Biochemist: The target is the tryptophan synthase alpha chain from Bacillota: MSHINEAFKNGKALIAFLTTGTPSIEDTVRYVLDMEKAGATLIELGVPFSDPIADGPVIMEADVKALKNGIHLPQVMETVKEIRKHTAIPIVLLTYYNPVFRYPADRFFQEAKEIGIDGVIIPDLPGEEQQEIRPLADENGVDIIQMVAPTSEDRIRSNVKNATGFVYVVSSMGVTGMRGSIQTDLEDIIRVIKETTDTPVAIGFGIHTPKQAKEMAALADGVITGSGVVDIINKEGNKADQDLMDYIGGLKKAIG

The starting minibinder is: GKEYILKVLDGFGFKDANSFFIFFFHLIHVYGASEEIIEDFNKLHEEWMKNDLSLEEVRKYLQ

The two are predicted to dock like this:
């Protein structure tokens, strides 16, 4: 049974993303524990993206470093097993579909249950395409997290009507602008989601400051910080503990 | 920027335009992107919202 609901029970959820194995598996385990102590309520572990065409600024230093260290989905599974020696914090994996398919998928979901992975986010496999793996996830108590971006209301409703775990709303500040228009778009998206499902909603859009986190938390059931954590680790390597705790602690204090 | 966006589109087996847009928003959210890439992506996204572009039409826009 997934424990994702625990992340939302005691106020606003704070979901922290990091790429697995940067600088090392041991550092990843330690940083997860640091961020939990500082106020993260759910951890999103990234499976390094091995894209042969991804040589631009979007595929960043963290994935390159992790891949050079030999980190692929099996090593991420091992990392979760190590984390589970220390904490029951809800964990979701951010993974692309091909690694799951090649694991293969039935073995992946069975092992996810055994080691205590609560959910998966598969950005390249949206809800209407998930029919082949949904039975495997359900049999093993693993939530498939539905992602929502700005799109038509009908697509939003279709994407989330069977959602479990939480609904992951993605946006960027550059996509909709800085002021009333970005807030209005997010409010409309969240309204449609809440009309369709009781599943909690978390917003991720490059949250870096306590003010941004507070504003987004007011609209949803939680917030997701991704690139902020990755940036600190990229700059500080194996010395990021205190800055990660300060960063997460500041966000936690701001969202209440 | 359009060249990078096209590389991402071609590098994955997206079944429809909606899945591509969710994926690219996710990349921006998690990893960040240059202002140039974000601006080009925003223009493409607005065009898709207006005209309900197919994957093929999205590809043509980026070329």
């Amino acid at each position: 049974m997934s424990h994702i609901n625990e992340a939302f029970k005691n106020g606003k959820a704070l979901i922290a993303f990091l790429t697995t194995g940067t600088p090392s598996i041991e550092d990843t385990v330690r940083y997860v524990l640091d961020m939990e102590k500082a106020g993260a309520t759910l951890i999103e572990l990234g499976v390094p993206f091995s894209d042969p065409i991804a040589d631009g600024p979007v595929i960043m230093e963290a994935d390159v470093k992790a891949l050079k260290n030999g980190i692929h989905l099996p090593q991420v599974m091992e990392t979760v097993k190590e984390i589970r020696k220390h904490t029951a914090i809800p964990i979701v994996l951010l993974t692309y579909y091909n690694p799951v398919f090649r694991y293969p998928a039935d073995r992946f979901f069975q092992e996810a249950k055994e080691i205590g992975i609560d959910g998966v986010i598969i950005p390249d496999l949206p809800g209407e395409e998930q029919q082949e793996i949904r039975p495997l996830a359900d049999e093993n108590g693993v939530d498939i997290i539905q992602m929502v971006a700005p799109t038509s209301e009908d697509r939003i409703r279709s994407n989330v009507k069977n959602a479990t775990g939480f609904v992951y709303v993605v946006s960027s500040m550059g996509v909709t602008g800085m002021r009333g228009s970005i807030q209005t778009d997010l409010e409309d998206i969240i309204r449609v989601i809440k009309e369709t499902t009781d599943t909690p909603v978390a917003i991720g859009f490059g949250i870096h400051t306590p003010k941004q986190a507070k504003e987004m938390a007011a609209l949803a059931d939680g917030v997701i910080t991704g690139s902020g954590v990755v940036d600190i680790i990229n700059k500080e390597g194996n010395k990021a503990d205190q800055d990660l705790m300060d960063y997460i602690g500041g966000l936690k204090k701001a969202i209440g | 920027g359009k060249e990078y966006i096209l590389k991402v589109l071609d590098g994955f087996g997206f079944k429809d335009a909606n899945s591509f847009f969710i994926f690219f928003f996710h990349l921006i959210h998690v990893y960040g992107a240059s202002e140039e890439i974000i601006e080009d992506f925003n223009k493409l996204h607005e065009e898709w919202m207006k005209n309900d572009l197919s994957l093929e039409e999205v590809r043509k826009y980026l070329q």

Structural biologist: All structures and effects here are computed predictions, with no binding measurements behind them.

Biochemist: What does V8P/F12M/H29N do? Binder V8 grazes target I53, F12 rests on target F49 and D51, and H29 hydrogen-bonds to target Y168 and the F205 and G206 backbone.

Structural biologist: Predicted affinity is about the same, so the starting design remains the current lead. P8 skims target G56 and P57, and M12 moves to P52. N29 loses Y168 but bonds to G206 and S227, so the exchanges may cancel out.

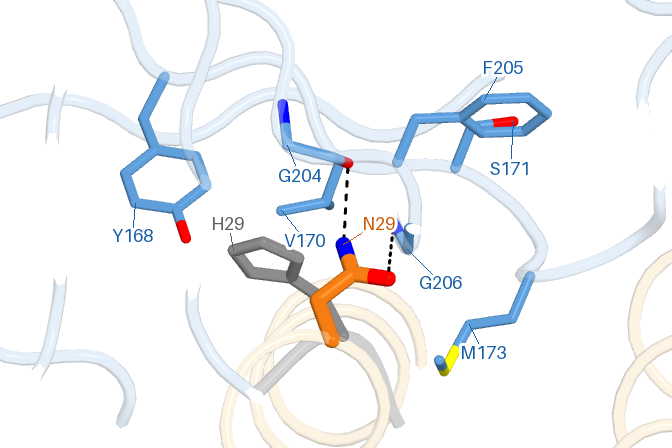
H29N near target Y168, G204 and G206, with the old side chain gray, the new one orange and target residues blue. Only one of the repeated predictions is pictured each time, with dashes for its possible hydrogen bonds; the description keeps to bonds found in a majority of the models.

Biochemist: And K7E/V30E? In the binder's first helix, K7 forms a salt bridge with target D55; in its second, V30 touches target F17 and makes a backbone bond to S227.

Structural biologist: The calculation has no real preference. E7 loses the bridge. E30 keeps both contacts and adds a hydrogen bond to target Y168, perhaps offsetting its proximity to the like-charged E44.

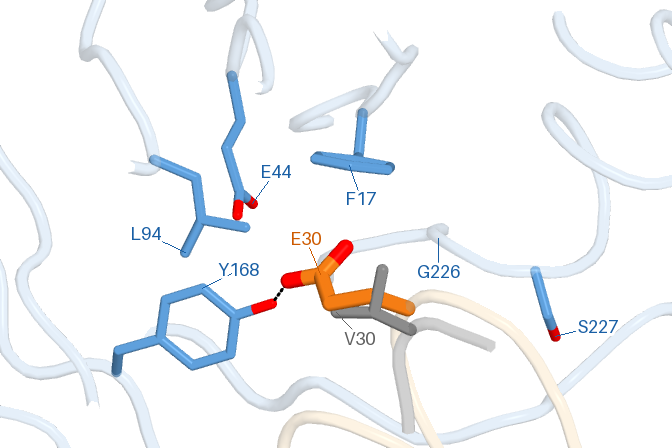
V30E among target F17, E44, Y168 and S227.

Biochemist: What about H29N alone, replacing the ring that lies against target Y168, G204 and I224?

Structural biologist: The modelled interface holds level. N29 bonds to the backbone of target S171 and G204, suggesting that a small amide can substitute for histidine here.

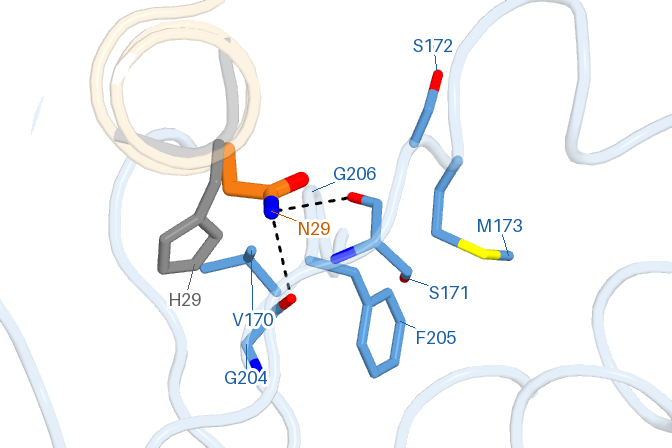
H29N beside target S171, G204 and F205.

Biochemist: How does K7F/N42D fare? K7 touches target I53 as well as D55, while N42, in the binder's third helix, meets target V175 and bonds to the G174 backbone.

Structural biologist: Predicted affinity hardly moves. F7 lies against target P52 and I53, and D42 bonds to S172. Nonpolar contact may compensate for the missing salt bridge.

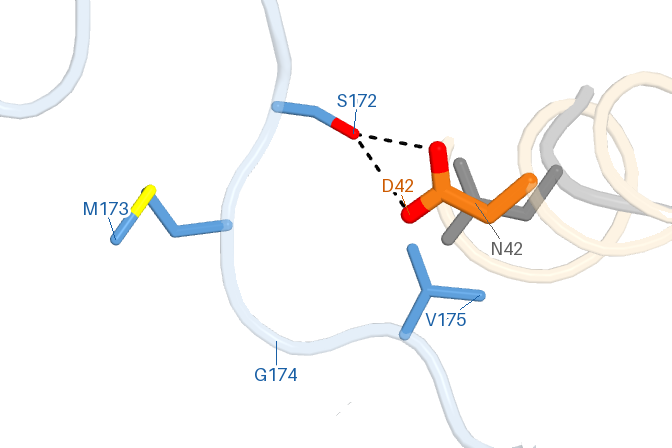
N42D beside target S172, G174 and V175.

Biochemist: What happens with L27F/Y31P, in the second helix? L27 brushes target I59 and Y96; Y31 leans on target M60 and hydrogen-bonds to D63.

Structural biologist: This mutant is disfavored by the calculation. F27 meets target V58, while P31 sits by S227, V230 and D231. Proline cannot supply tyrosine's hydrogen bond and may distort the helix end, though the bulkier F27 could share the blame.

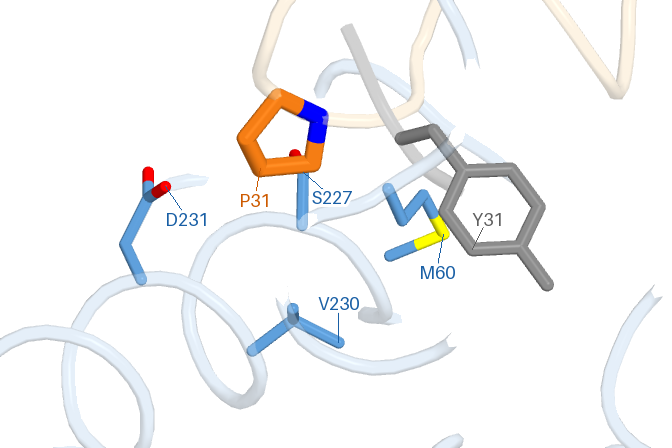
Y31P with target M60, S227, V230 and D231, the old binder superimposed on the new pose.

Biochemist: And K7R/G11A? K7 pairs with target D55, and G11 makes only glancing contact with target I53.

Structural biologist: The modelled interface is essentially unchanged. R7 preserves the salt bridge and touches target A54, while A11 just reaches D51 and I53. Both mutations are probably too conservative to matter.

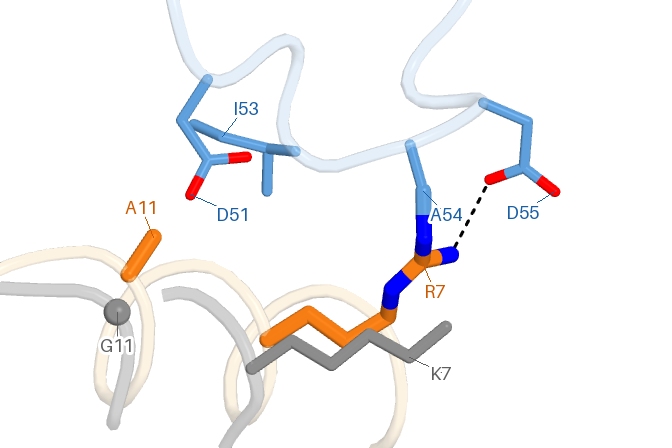
K7R and G11A near target D51, I53, A54 and D55.

Biochemist: What of the larger side chains in V8I/G11M/F12W? V8 and G11 skim target I53, and loop residue F12 covers target F49 and D51.

Structural biologist: The calculation rates it about even with the current lead. I8 grazes target D51, M11 contacts P52 and I53, and W12 keeps F49 while bonding to D124. This region seems to tolerate bulk without rewarding it.

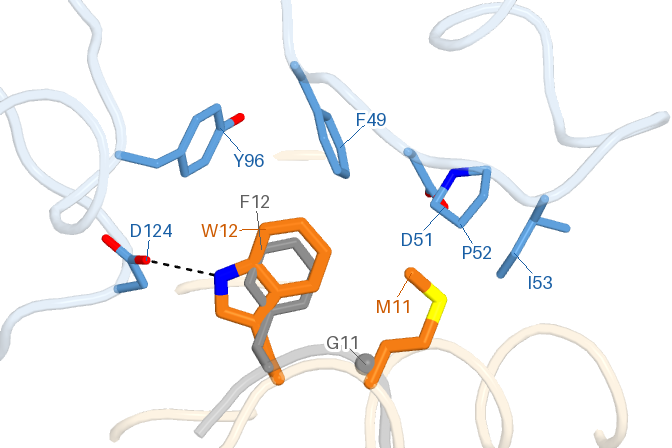
F12W and G11M among target F49, P52, I53 and D124.

Biochemist: What does V30T do, where valine touches target F17 and bonds through its backbone to S227?

Structural biologist: Predicted affinity is higher, and this mutant becomes the current lead. T30 keeps both contacts, and elsewhere binder N18 gains a bond to target T151. Threonine retains valine's branched shape and might better suit the polar E44 and Y168 nearby, but the contacts do not clearly explain the gain.

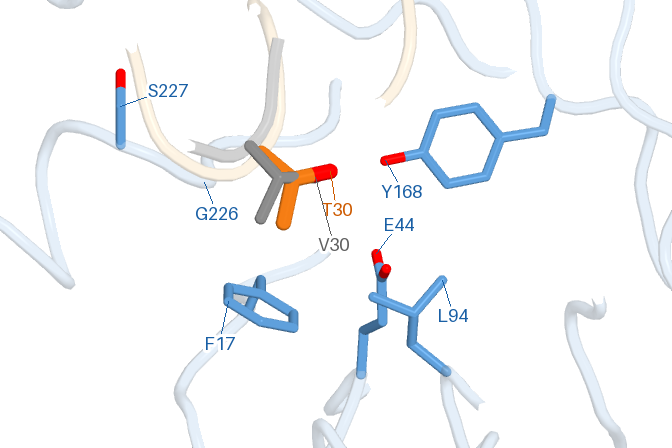
V30T among target F17, E44, Y168 and S227.

Biochemist: On that background, what about G13K/S19D? Loop residue G13 has no lasting contact with the target, and S19, in the second helix, brushes target P126.

Structural biologist: The modelled interface neither improves nor deteriorates appreciably. K13 finds no regular partner either. D19 sits more firmly against P126, apparently to little effect.

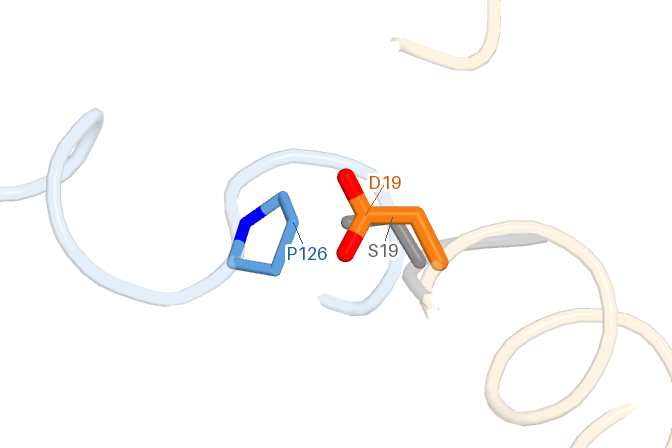
S19D beside target P126.

Biochemist: And H45N/W48Y, in the third helix? H45 touches target P150 and bonds to its backbone, while W48 rests on target T151.

Structural biologist: The pair is favored by the calculation and joins V30T in the current lead. N45 only skims P150, whereas Y48 both touches and hydrogen-bonds to T151, taking over that bond from binder N18. A ring bearing a hydroxyl plausibly suits threonine, but neither mutation appears alone, so the credit cannot be divided.

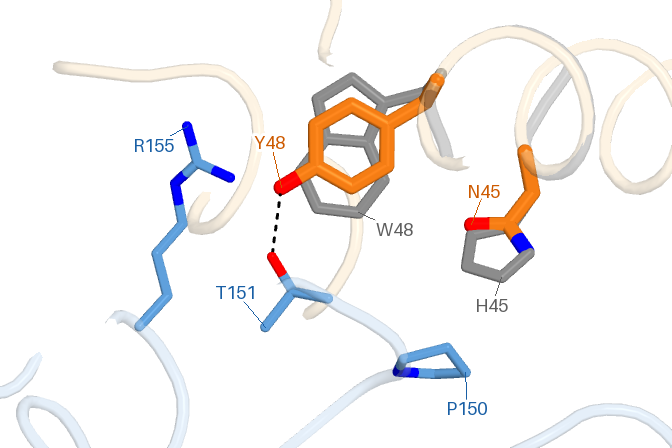
W48Y and H45N near target P150, T151 and R155.

Biochemist: What does F12Y change? The phenylalanine now contacts target F49, D51 and I53.

Structural biologist: Predicted affinity stays much as it is. Y12 keeps those neighbors and adds a bond to D51. Such a bond may merely replace one with water.

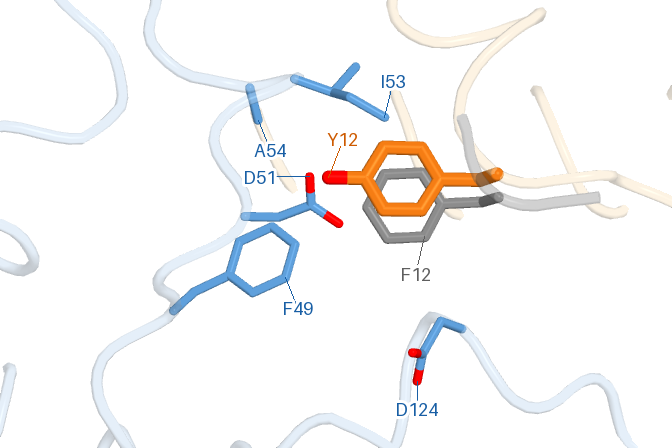
F12Y among target F49, D51 and I53.

Biochemist: How about H26K? This second-helix histidine nestles among target L94, Y96, P123 and M147, hydrogen-bonding to Y96.

Structural biologist: It is neither favored nor disfavored by the calculation. K26 gives up Y96, keeps the nonpolar neighbors, and gains a salt bridge to target E44 and a bond to Y168. Those partners may just repay the cost of burying a charge.

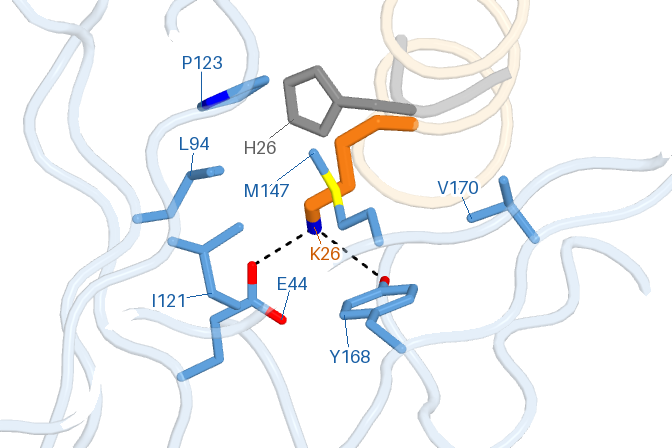
H26K among target E44, L94, M147 and Y168.

Biochemist: What about D16T/S19D/H29N? Loop residue D16 lies near the like-charged target E128, and S19 touches target P126. H29 meets target G204 and F205, with backbone bonds to F205 and S227.

Structural biologist: The modelled interface improves, and all three mutations enter the current lead. T16 has no persistent target contact, and D19 keeps P126 but approaches the acidic E129. N29 contacts target V170 and G204 and bonds to the S171 backbone, while binder N18 gains a bond to target N159. Earlier mutants carrying S19D or H29N were neutral, so relieving repulsion at position 16 is a tempting explanation, but D16T is never isolated and the background has changed.

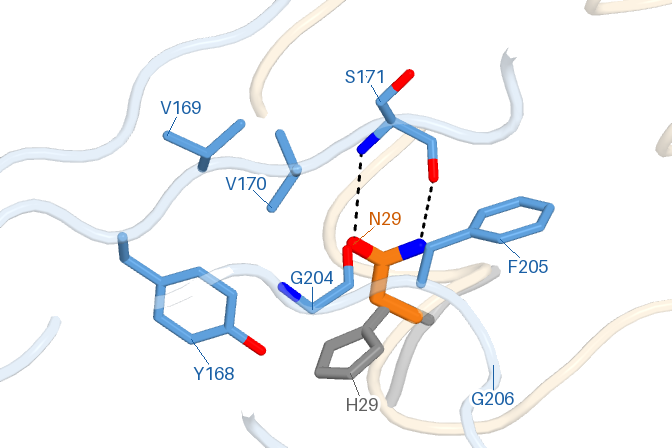
H29N beside target V170, S171 and G204.

Biochemist: And F23R? That second-helix ring sits against target Y96, P123 and D124.

Structural biologist: Predicted affinity is much lower. R23 touches P123 and bonds to Y96, but forms no salt bridge with D124, and binder H26 loses its hold on Y96. The likely problem is an unpaired charge in a site suited to a nonpolar ring.

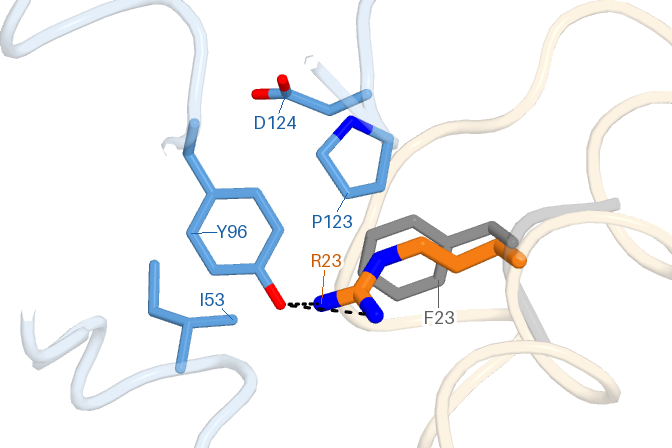
F23R among target Y96, P123 and D124.

Biochemist: What does I38S/E46F/Y48R do to the third helix? I38 grazes target S172, E46 has no regular partner, and Y48 touches and bonds to target T151.

Structural biologist: The modelled interface deteriorates. S38 loses contact, F46 reaches target M178, and R48 leaves T151 to bond to the P150 backbone. Binder N18 also loses target T151 and N159. Removing the ring at 48 may loosen this patch, though the other mutations could contribute.

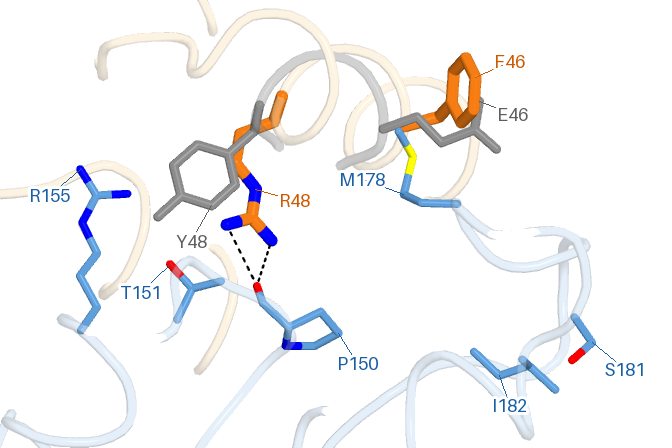
Y48R and E46F near target P150, T151, R155 and M178.

Biochemist: Which design comes out best overall?

Structural biologist: The one carrying D16T/S19D/H29N/V30T/H45N/W48Y, which is strongly favored over the start and has a confidently predicted interface: GKEYILKVLDGFGFKTANDFFIFFFHLINTYGASEEIIEDFNKLNEEYMKNDLSLEEVRKYLQ

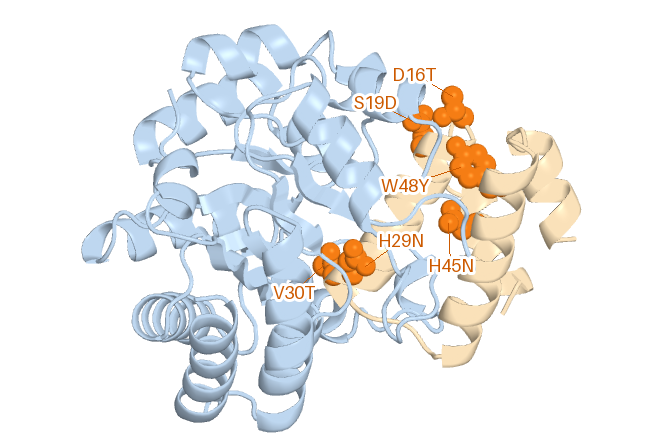
The whole final complex, target pale blue and binder pale orange, with side chains that differ from the start as orange spheres.

Biochemist: So what does this target want from a binder?

Structural biologist: The predictions favor an interface built around the binder's second helix. F23 supplies a nonpolar ring against target Y96 and P123, with I22 and F25 covering target M147, A149 and V170. Position 26 takes histidine or lysine, each combining packing with a polar bond, and 29 takes histidine or asparagine to engage the target backbone. Threonine is preferred at 30, beside target F17, and Y31 links to target M60 and D63.

At the edges, the favored design has tyrosine at 48 against target T151, asparagine at 45, a salt bridge from D52 to target R155, and uncharged threonine at 16, although their separate contributions are unresolved. Binder positions 7, 8, 11 and 12 accept varied side chains without predicted gain. The calculation argues most strongly against arginine at 23, and more tentatively against proline at 31 and arginine at 48, which appear only alongside other mutations.